# Fitting a minibinder to an acyl carrier protein

The target is an acyl carrier protein from Hyphomicrobiales. Its binding site is mostly helical, with nonpolar side chains set among charged ones.

Target sequence: MDKQADVISRLQAIFREELDLPNLQISPQSTPDDVDGWDSLATIRIVAAVEREFDREFEAAQIESIRSVADLISMIAA

Starting minibinder, 91 residues: MEELRELLRKLHLREEFSDEEKLGIIEVVVLLIIVRAARRGASLEELRKIFEEVKEALREYFKAIGNMEHLERVLKNAEGMFDELMRELSQ

In silico complex, binder last:
């Protein structure tokens, strides 16, 4: 399985759960402007779920800099 | 809370971040502390206590750097989000 495709699939599950949008589809280009309910609190909830899912701890500066799903993918790959 | 105070001191020295970027980072840190504690199973009472300690650290920091206007902004935003989180957890 493509590593990025696996990451996107797992991120999509997280987004769906945290935003309560069970049919949501995301791509690396998805942004807070594109995704209903993706506000500041949602970002924090999503990141905390990502940390648990991928066994990571992110710096607050990284989190503040998130502008798209691509940024999340890059944070996970690092 | 010692870790938060040290992060705030280090953040103050980061010249590559604008004041607005630093405020955004502080808001992220505050919310992340609370959300992580909630996910570990902290009680509503414990979360309130943690939030009060966070607010105390913020007051110390902004008083030390002389920017009470930014303190007021950060506290207002953080209190609003904390209240929303607490309502969600109490349902």
């Amino acid at each position: 399985m493509d590593k990025q495709a696996d990451v996107i699939s797992r991120l999509q599950a997280i987004f769906r759960e945290e935003l309560d949008l069970p049919n949501l589809q995301i791509s690396p280009q998805s942004t807070p402007d594109d995704v209903d309910g993706w506000d500041s609190l949602a970002t924090i909830r999503i990141v905390a779920a990502v940390e648990r899912e991928f066994d990571r701890e992110f710096e607050a500066a990284q989190i503040e800099s998130i502008r798209s799903v691509a940024d999340l993918i890059s944070m996970i790959a690092a | 809370m010692e870790e938060l105070r040290e992060l705030l001191r280090k953040l103050h020295l980061r010249e590559e971040f604008s004041d607005e970027e630093k405020l955004g980072i502080i808001e992220v840190v505050v919310l992340l502390i609370i959300v992580r504690a909630a996910r570990r199973g902290a009680s509503l009472e414990e979360l309130r206590k943690i939030f009060e300690e966070v607010k105390e650290a913020l007051r110390e920091y902004f008083k030390a750097i002389g920017n009470m206007e930014h303190l007021e902004r950060v506290l207002k935003n953080a209190e609003g989000m904390f209240d929303e989180l607490m309502r969600e957890l109490s349902q």

At the start, the binder's helix 2 lies across target I44, A60, A61, I63 and E64 and reaches E51 and R52, while its helix 4 meets target L41. All structures and changes in binding described here come from computation, not from measurement. Each variant is made from, and compared with, the best design so far, called the working design.

## The contact faces of helices 2 and 4

Binder V28, in helix 2, sits among target I44, A60, I63 and E64. What does the mutation V28L do?

Predicted affinity falls, and the binder can no longer be placed reliably on the target. Leucine is just as nonpolar as valine but reaches further, so the space may suit only a compact side chain. V28 stays.

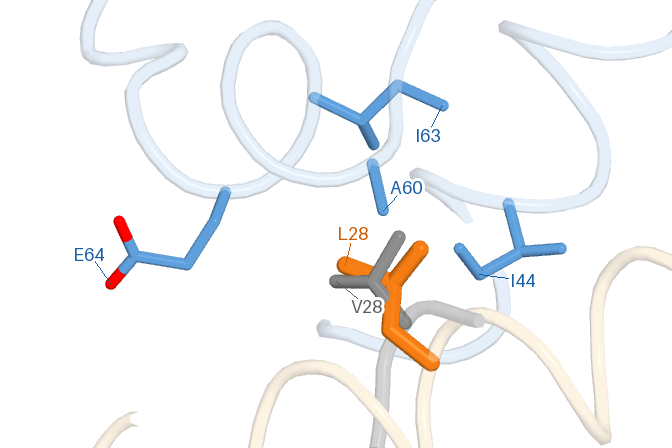
V28L among target I44, A60, I63 and E64, with the old side chain gray, the new one orange and target residues blue. The close-ups each come from a single predicted structure, whose polar contacts are dashed; the text counts only contacts that most of the models share.

In helix 4, binder E88 only grazes target R45. How does the charge reversal E88R fare?

Predicted affinity rises, and E88R joins the working design. R88 lies against target R45, while binder V35 gains contact with R45 and binder R39 with target A49. Arginines can stack their flat ends together, so closer packing plausibly outweighs the repulsion between like charges.

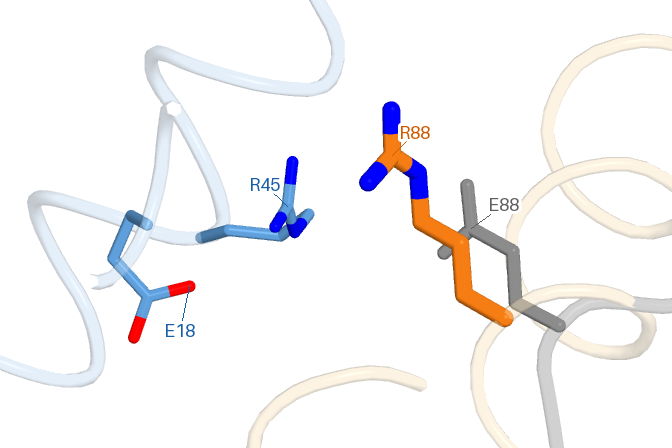
E88R with target E18 and R45.

Binder L31, in helix 2, rests on target I44. What follows from L31F?

The modelled interface deteriorates sharply, and no dependable binding arrangement emerges. A rigid aromatic ring probably cannot fit where leucine meets I44. The mutation is dropped.

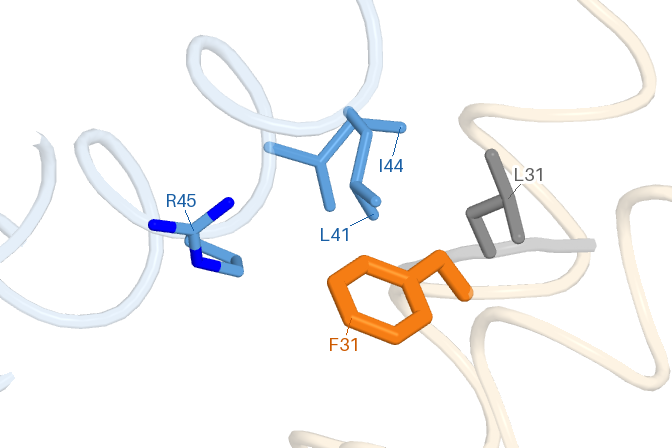
L31F beside target L41, I44 and R45.

Binder R88 lies along target R45. What happens when R88G removes its side chain?

Predicted binding is reduced, so R88 remains. Glycine makes no lasting contact with the target, binder R36 loses a hydrogen bond to the backbone of target F58, and binder E84 comes near the like-charged target D39. This suggests that the arginine's packing is useful, although glycine may also loosen the helix.

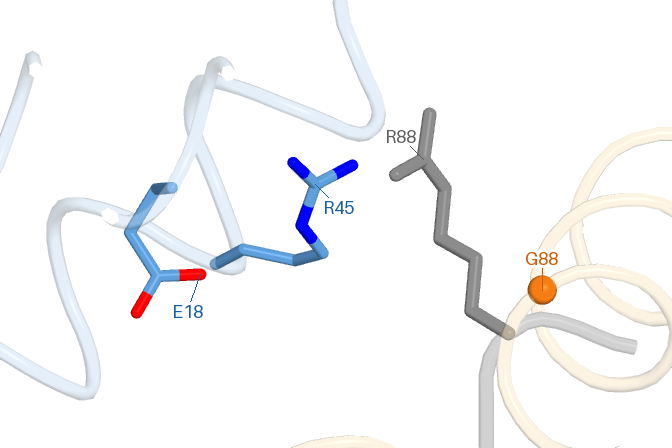
R88G with target E18 and R45.

Back at binder L31 and its contact with target I44, how does L31W compare with the working design?

Predicted affinity is far lower, and the binder's placement is again uncertain. With both aromatic replacements faring badly, the likely problem is too much rigid bulk beside I44. Leucine is kept.

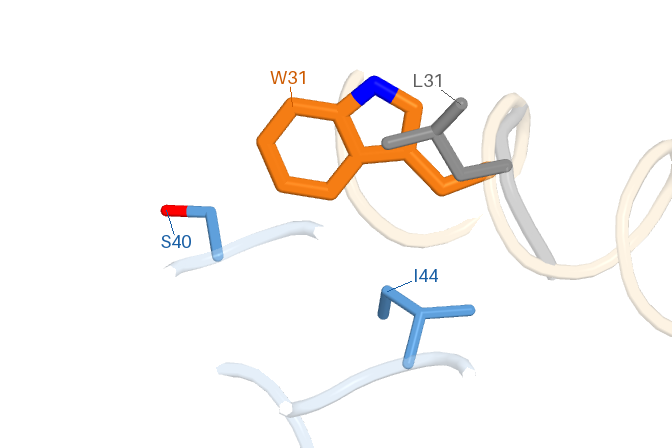
L31W near target S40 and I44.

In helix 4, binder H70 has no regular contact with the target, and binder L85 just brushes target L41. What do H70G and L85Y do together?

The modelled interface improves greatly, and both mutations are carried forward. Y85 lies against target L41 and R45, while G70 remains out of contact. Binder F17 picks up target A61, and binder V28 loses target I44. Tyrosine offers a broad ring suited to both a leucine and an arginine, which could explain the gain, but no variant separates the two mutations.

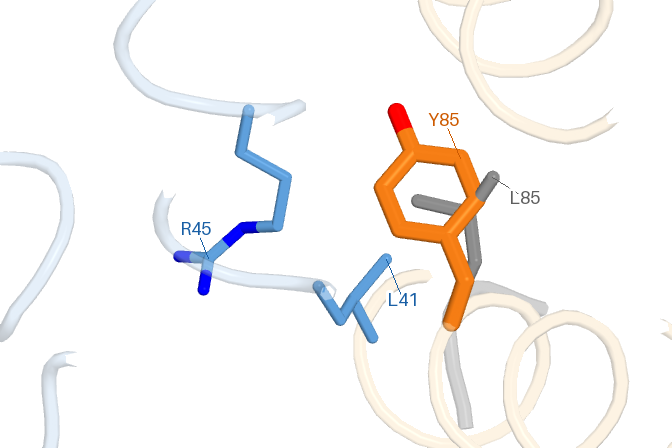
L85Y with target L41 and R45.

## Helix 2 beside target A60

Binder V28 now touches target A60, I63 and E64. What is the effect of V28E?

The variant underperforms badly in silico and has no trustworthy bound position. Glutamate is longer than valine, and it would presumably bring a negative charge into nonpolar surroundings next to the acidic E64. The working design keeps valine.

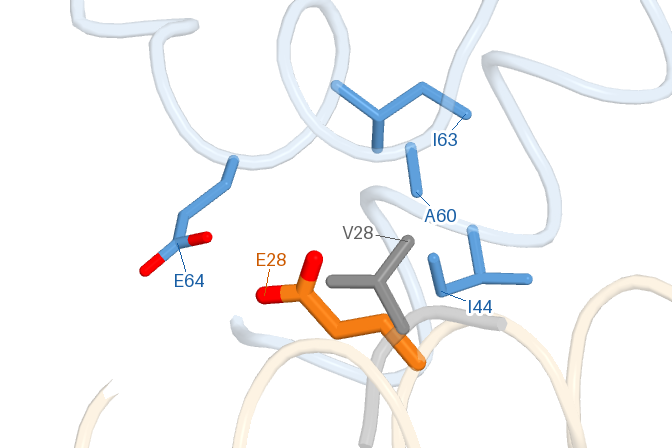
V28E among target I44, A60, I63 and E64.

Its neighbour, binder V29, leans on target A60. How does V29K turn out?

Predicted affinity is higher, and K29 enters the working design. Lysine still touches A60, probably through its hydrocarbon stem. Elsewhere, binder R88 gains a hydrogen bond to the backbone of target E18, and binder F17 loses target A61. The lysine finds no new partner, so its own contacts do not explain the gain.

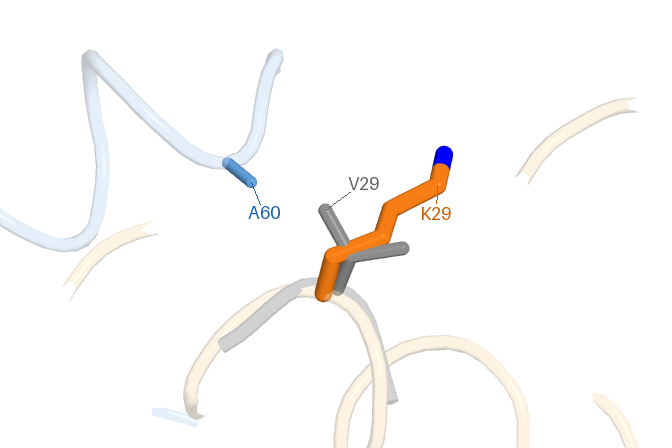
V29K next to target A60.

## Around target L41, I44 and E64

Binder E84, in helix 4, touches target L41 and sits close to the like charge of target D39. What does E84T change?

Predicted binding is essentially unchanged, and E84 stays. Threonine keeps the L41 contact and removes the pairing of negative charges, which suggests that this repulsion costs little.

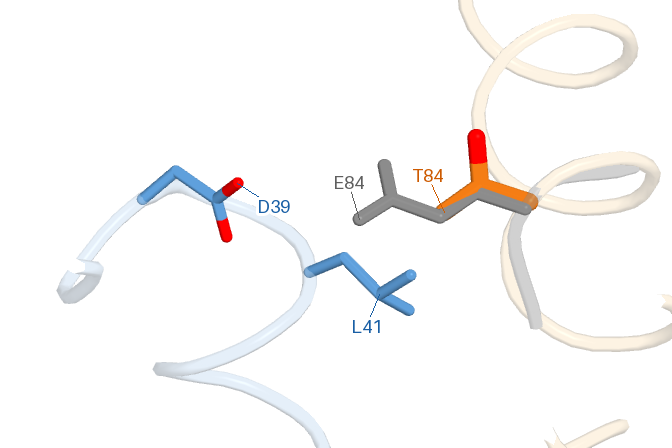
E84T with target D39 and L41.

What if binder V28, set against target A60, I63 and E64, takes a positive charge through V28R?

Predicted affinity is lower, so the variant is set aside. R28 touches I63 and E64 but loses A60, and it forms no salt bridge with E64. The long side chain seems to fit this spot less well than valine, with no charge pairing to compensate.

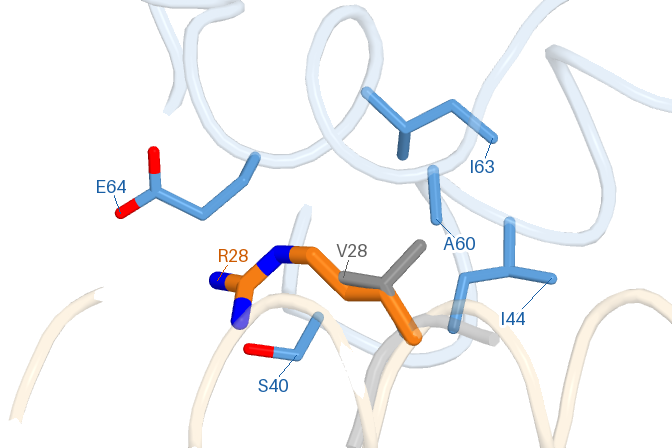
V28R amid target S40, I44, A60, I63 and E64.

Binder V35, in helix 2, contacts target I44 and R45, while binder E84 lies on target L41 near D39. What comes of combining V35D and E84K?

Predicted affinity falls steeply, and neither mutation is kept. K84 holds L41 and forms a salt bridge with D39, but D35 retains only I44. Binder L32 gains target A60, whereas binder R36 loses its hydrogen bond to target F58 and binder R39 loses target A48 and A49. A carboxylate against the nonpolar I44 is the likelier culprit, though neither mutation is tested alone.

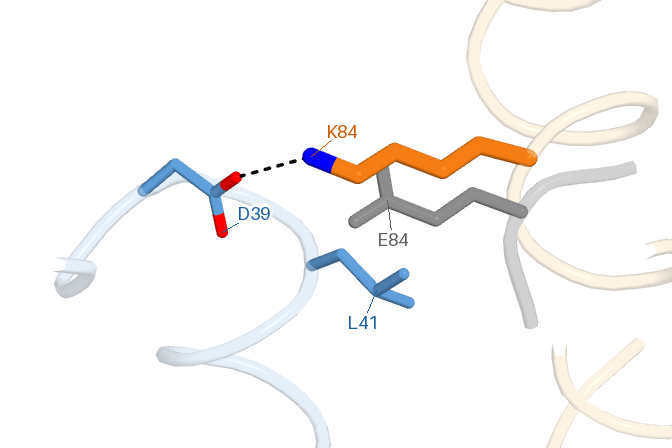
E84K with target D39 and L41.

In helix 2, binder I25 covers target A60, A61 and E64, and binder L31 meets target I44. How does the pair I25K and L31M perform?

It underperforms in silico and is not carried forward. K25 keeps A61 and E64 and adds a salt bridge to the latter, but gives up A60. M31 still reaches I44. An exposed salt bridge may not repay the lost nonpolar contact, or the flexible methionine may fit less snugly than leucine.

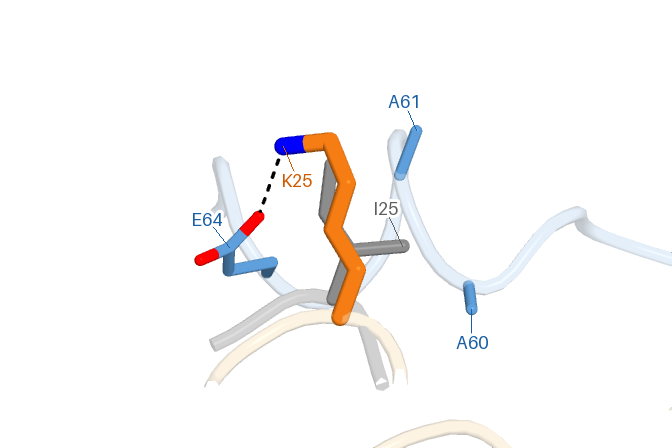
I25K facing target A60, A61 and E64.

What does the single mutation I25W do, where the binder's isoleucine spans target A60, A61 and E64?

Predicted binding is greatly reduced, and I25 stays. W25 touches A61 and E64 but not A60. Binder V28 loses target E64, binder K29 loses A60 and binder M81 loses target S40, although binder R39 gains a backbone hydrogen bond with target R52. Such scattered changes suggest that the large ring shifts how the whole binder sits.

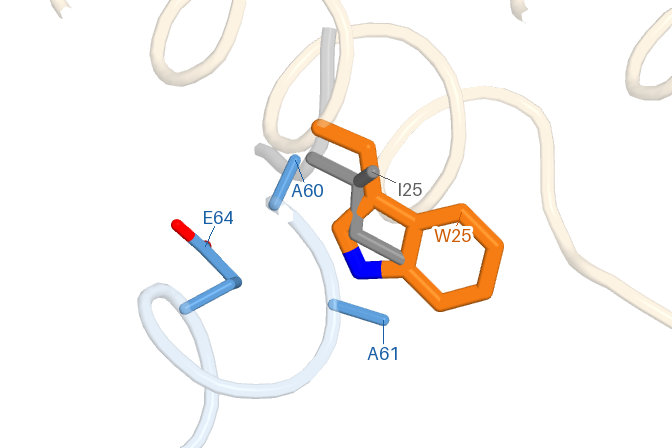
I25W facing target A60, A61 and E64.

Binder V35 rests against target I44 and R45, and binder R88 lies on R45 while hydrogen bonding to the backbone of target E18. What results from V35W with R88E?

The modelled interface deteriorates severely, so both mutations are dropped. W35 adds target A48 to valine's contacts, and E88 makes a salt bridge with R45 in place of arginine's interactions. Binder R39 loses target A48 and A49, and binder M81 loses target S40. Tryptophan may crowd out R39, but R88E also reverses an earlier gain, so both could contribute.

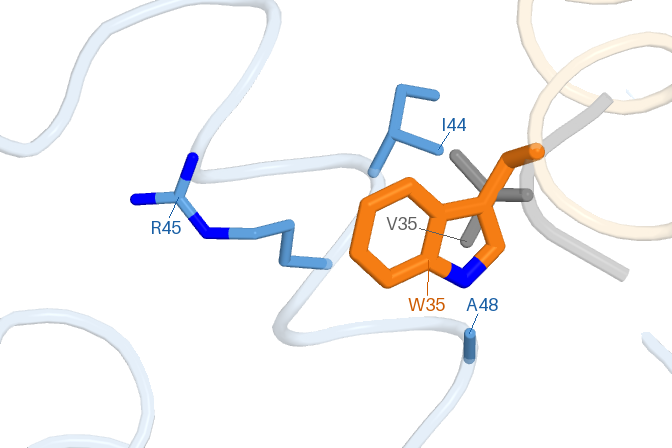
V35W beside target I44, R45 and A48.

## Near target E51 and D39

Binder R36, in helix 2, forms a salt bridge with target E51 and a hydrogen bond to the backbone of target F58. How does R36A fare?

Predicted affinity is much lower, and no reliable complex is obtained. Alanine can make neither interaction, and these probably help fix helix 2 in place. R36 is retained.

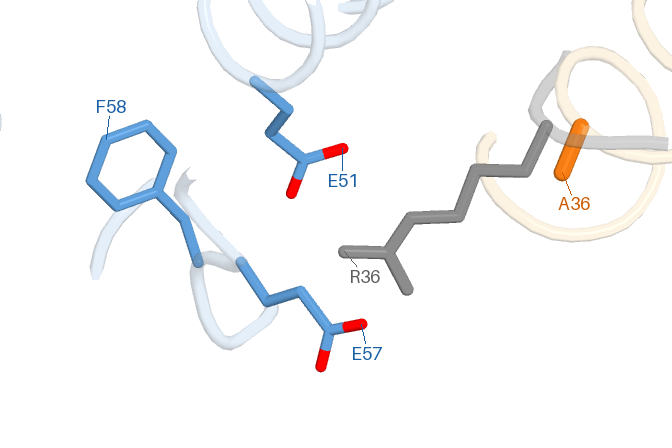
R36A with target E51, E57 and F58.

Binder E84 contacts target L41, close to the acidic target D39. What happens when E84D shortens it?

Predicted affinity holds about level, and the working design keeps E84. Aspartate makes only glancing contact with L41. Taken with E84T, this implies that the exact side chain here matters little.

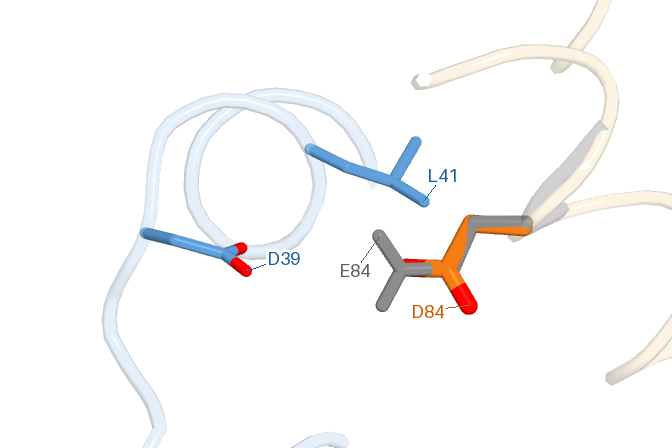
E84D with target D39 and L41.

Binder R36 links target E51 and the backbone of target F58. What does R36M, with its long, uncharged side chain, do?

This variant underperforms by a wide margin in silico, and its position on the target is unresolved. Methionine offers much of arginine's length, so the missing ingredient is probably the charged, hydrogen-bonding tip. Arginine stays.

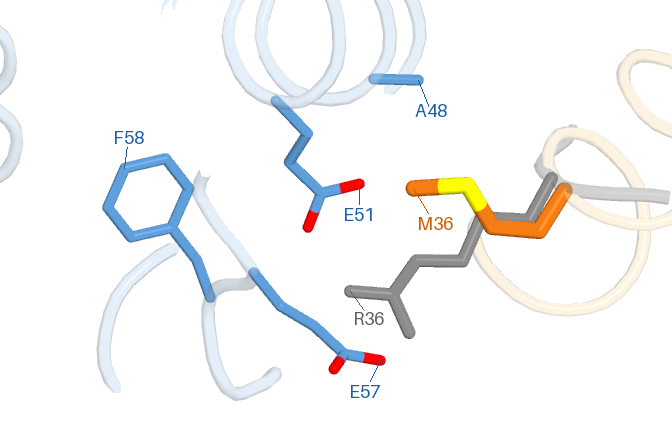
R36M, laid onto the earlier design's pose, with target A48, E51, E57 and F58.

## The binder's helices 1 and 2

Binder V28 sits against target A60, I63 and E64. How does the flexible, nonpolar replacement V28M do?

Predicted affinity falls a long way, and valine is kept. M28 maintains all of valine's contacts and also reaches target I44, so the contacts alone do not account for the loss. One possibility is that the longer chain fits only with strain.

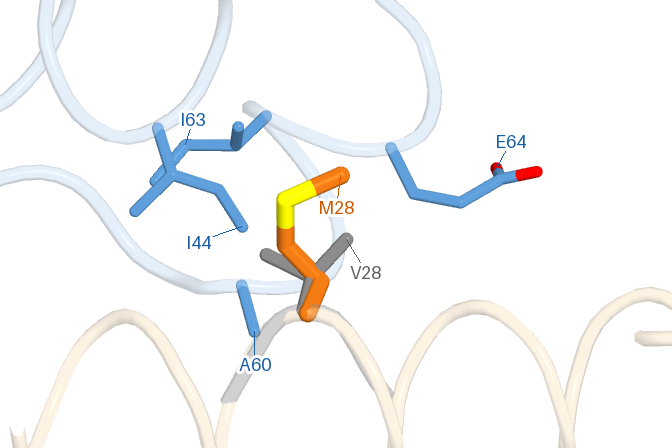
V28M among target I44, A60, I63 and E64.

Binder L7, in helix 1, makes no persistent contact with the target. What is the effect of L7E?

Predicted binding stays about the same, and the mutation is not adopted. E7 is likewise out of contact, although binder F17 regains target A61. The position probably lies too far outside the interface to matter much.

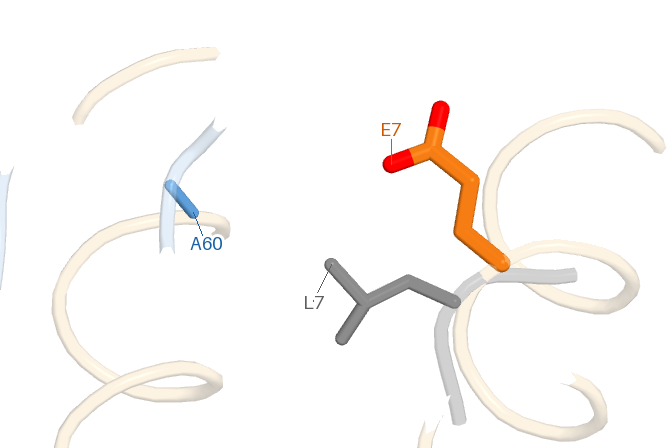
L7E shown with target A60.

## The interface as a whole

The best design overall carries V29K, H70G, L85Y and E88R. Its predicted affinity is far higher than that of the start, and its interface is modelled with confidence.

Final sequence: MEELRELLRKLHLREEFSDEEKLGIIEVKVLLIIVRAARRGASLEELRKIFEEVKEALREYFKAIGNMEGLERVLKNAEGMFDEYMRRLSQ

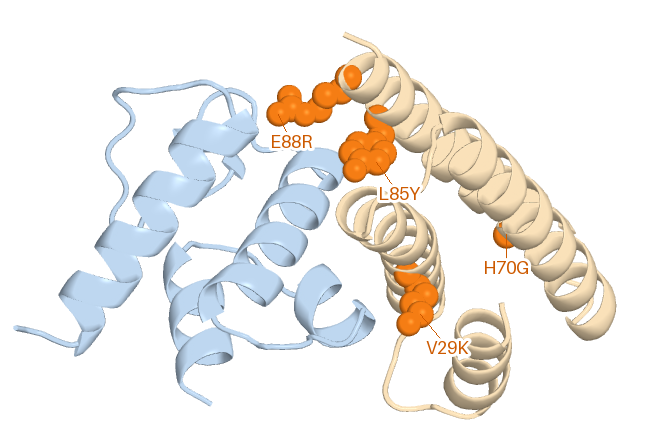
The final complex, with the target pale blue, the binder pale orange and side chains that differ from the start as orange spheres.

The predictions favor a helix 2 lined with aliphatic side chains of modest size. Binder I25 and V28 cover the patch around target A60 and E64, while binder L31, L32 and V35 gather around target I44. Valine outranks every replacement tried at binder position 28, whereas position 29 does better with lysine than with valine. Further along, binder position 36 calls for arginine, which engages target E51 and the F58 backbone. Binder R39 pairs with target E18 and lies over A48 and A49, though neither it nor L32 is varied.

On helix 4, the predictions favor large side chains over target L41 and R45. These are arginine at binder position 88, despite the like charge, and probably tyrosine at 85, which is tested only alongside H70G. Binder M81 adds contact with target S40 and L41, and position 84 accepts glutamate, aspartate or threonine about equally.

The predictions argue against aromatic bulk at binder positions 25 and 31, longer or charged side chains at 28, and the loss of R36. Aspartate and tryptophan at 35 are also suspect, though each appears only with another mutation. An added salt bridge or an extra contact does not by itself promise higher predicted affinity, especially when the existing nonpolar fit is disturbed.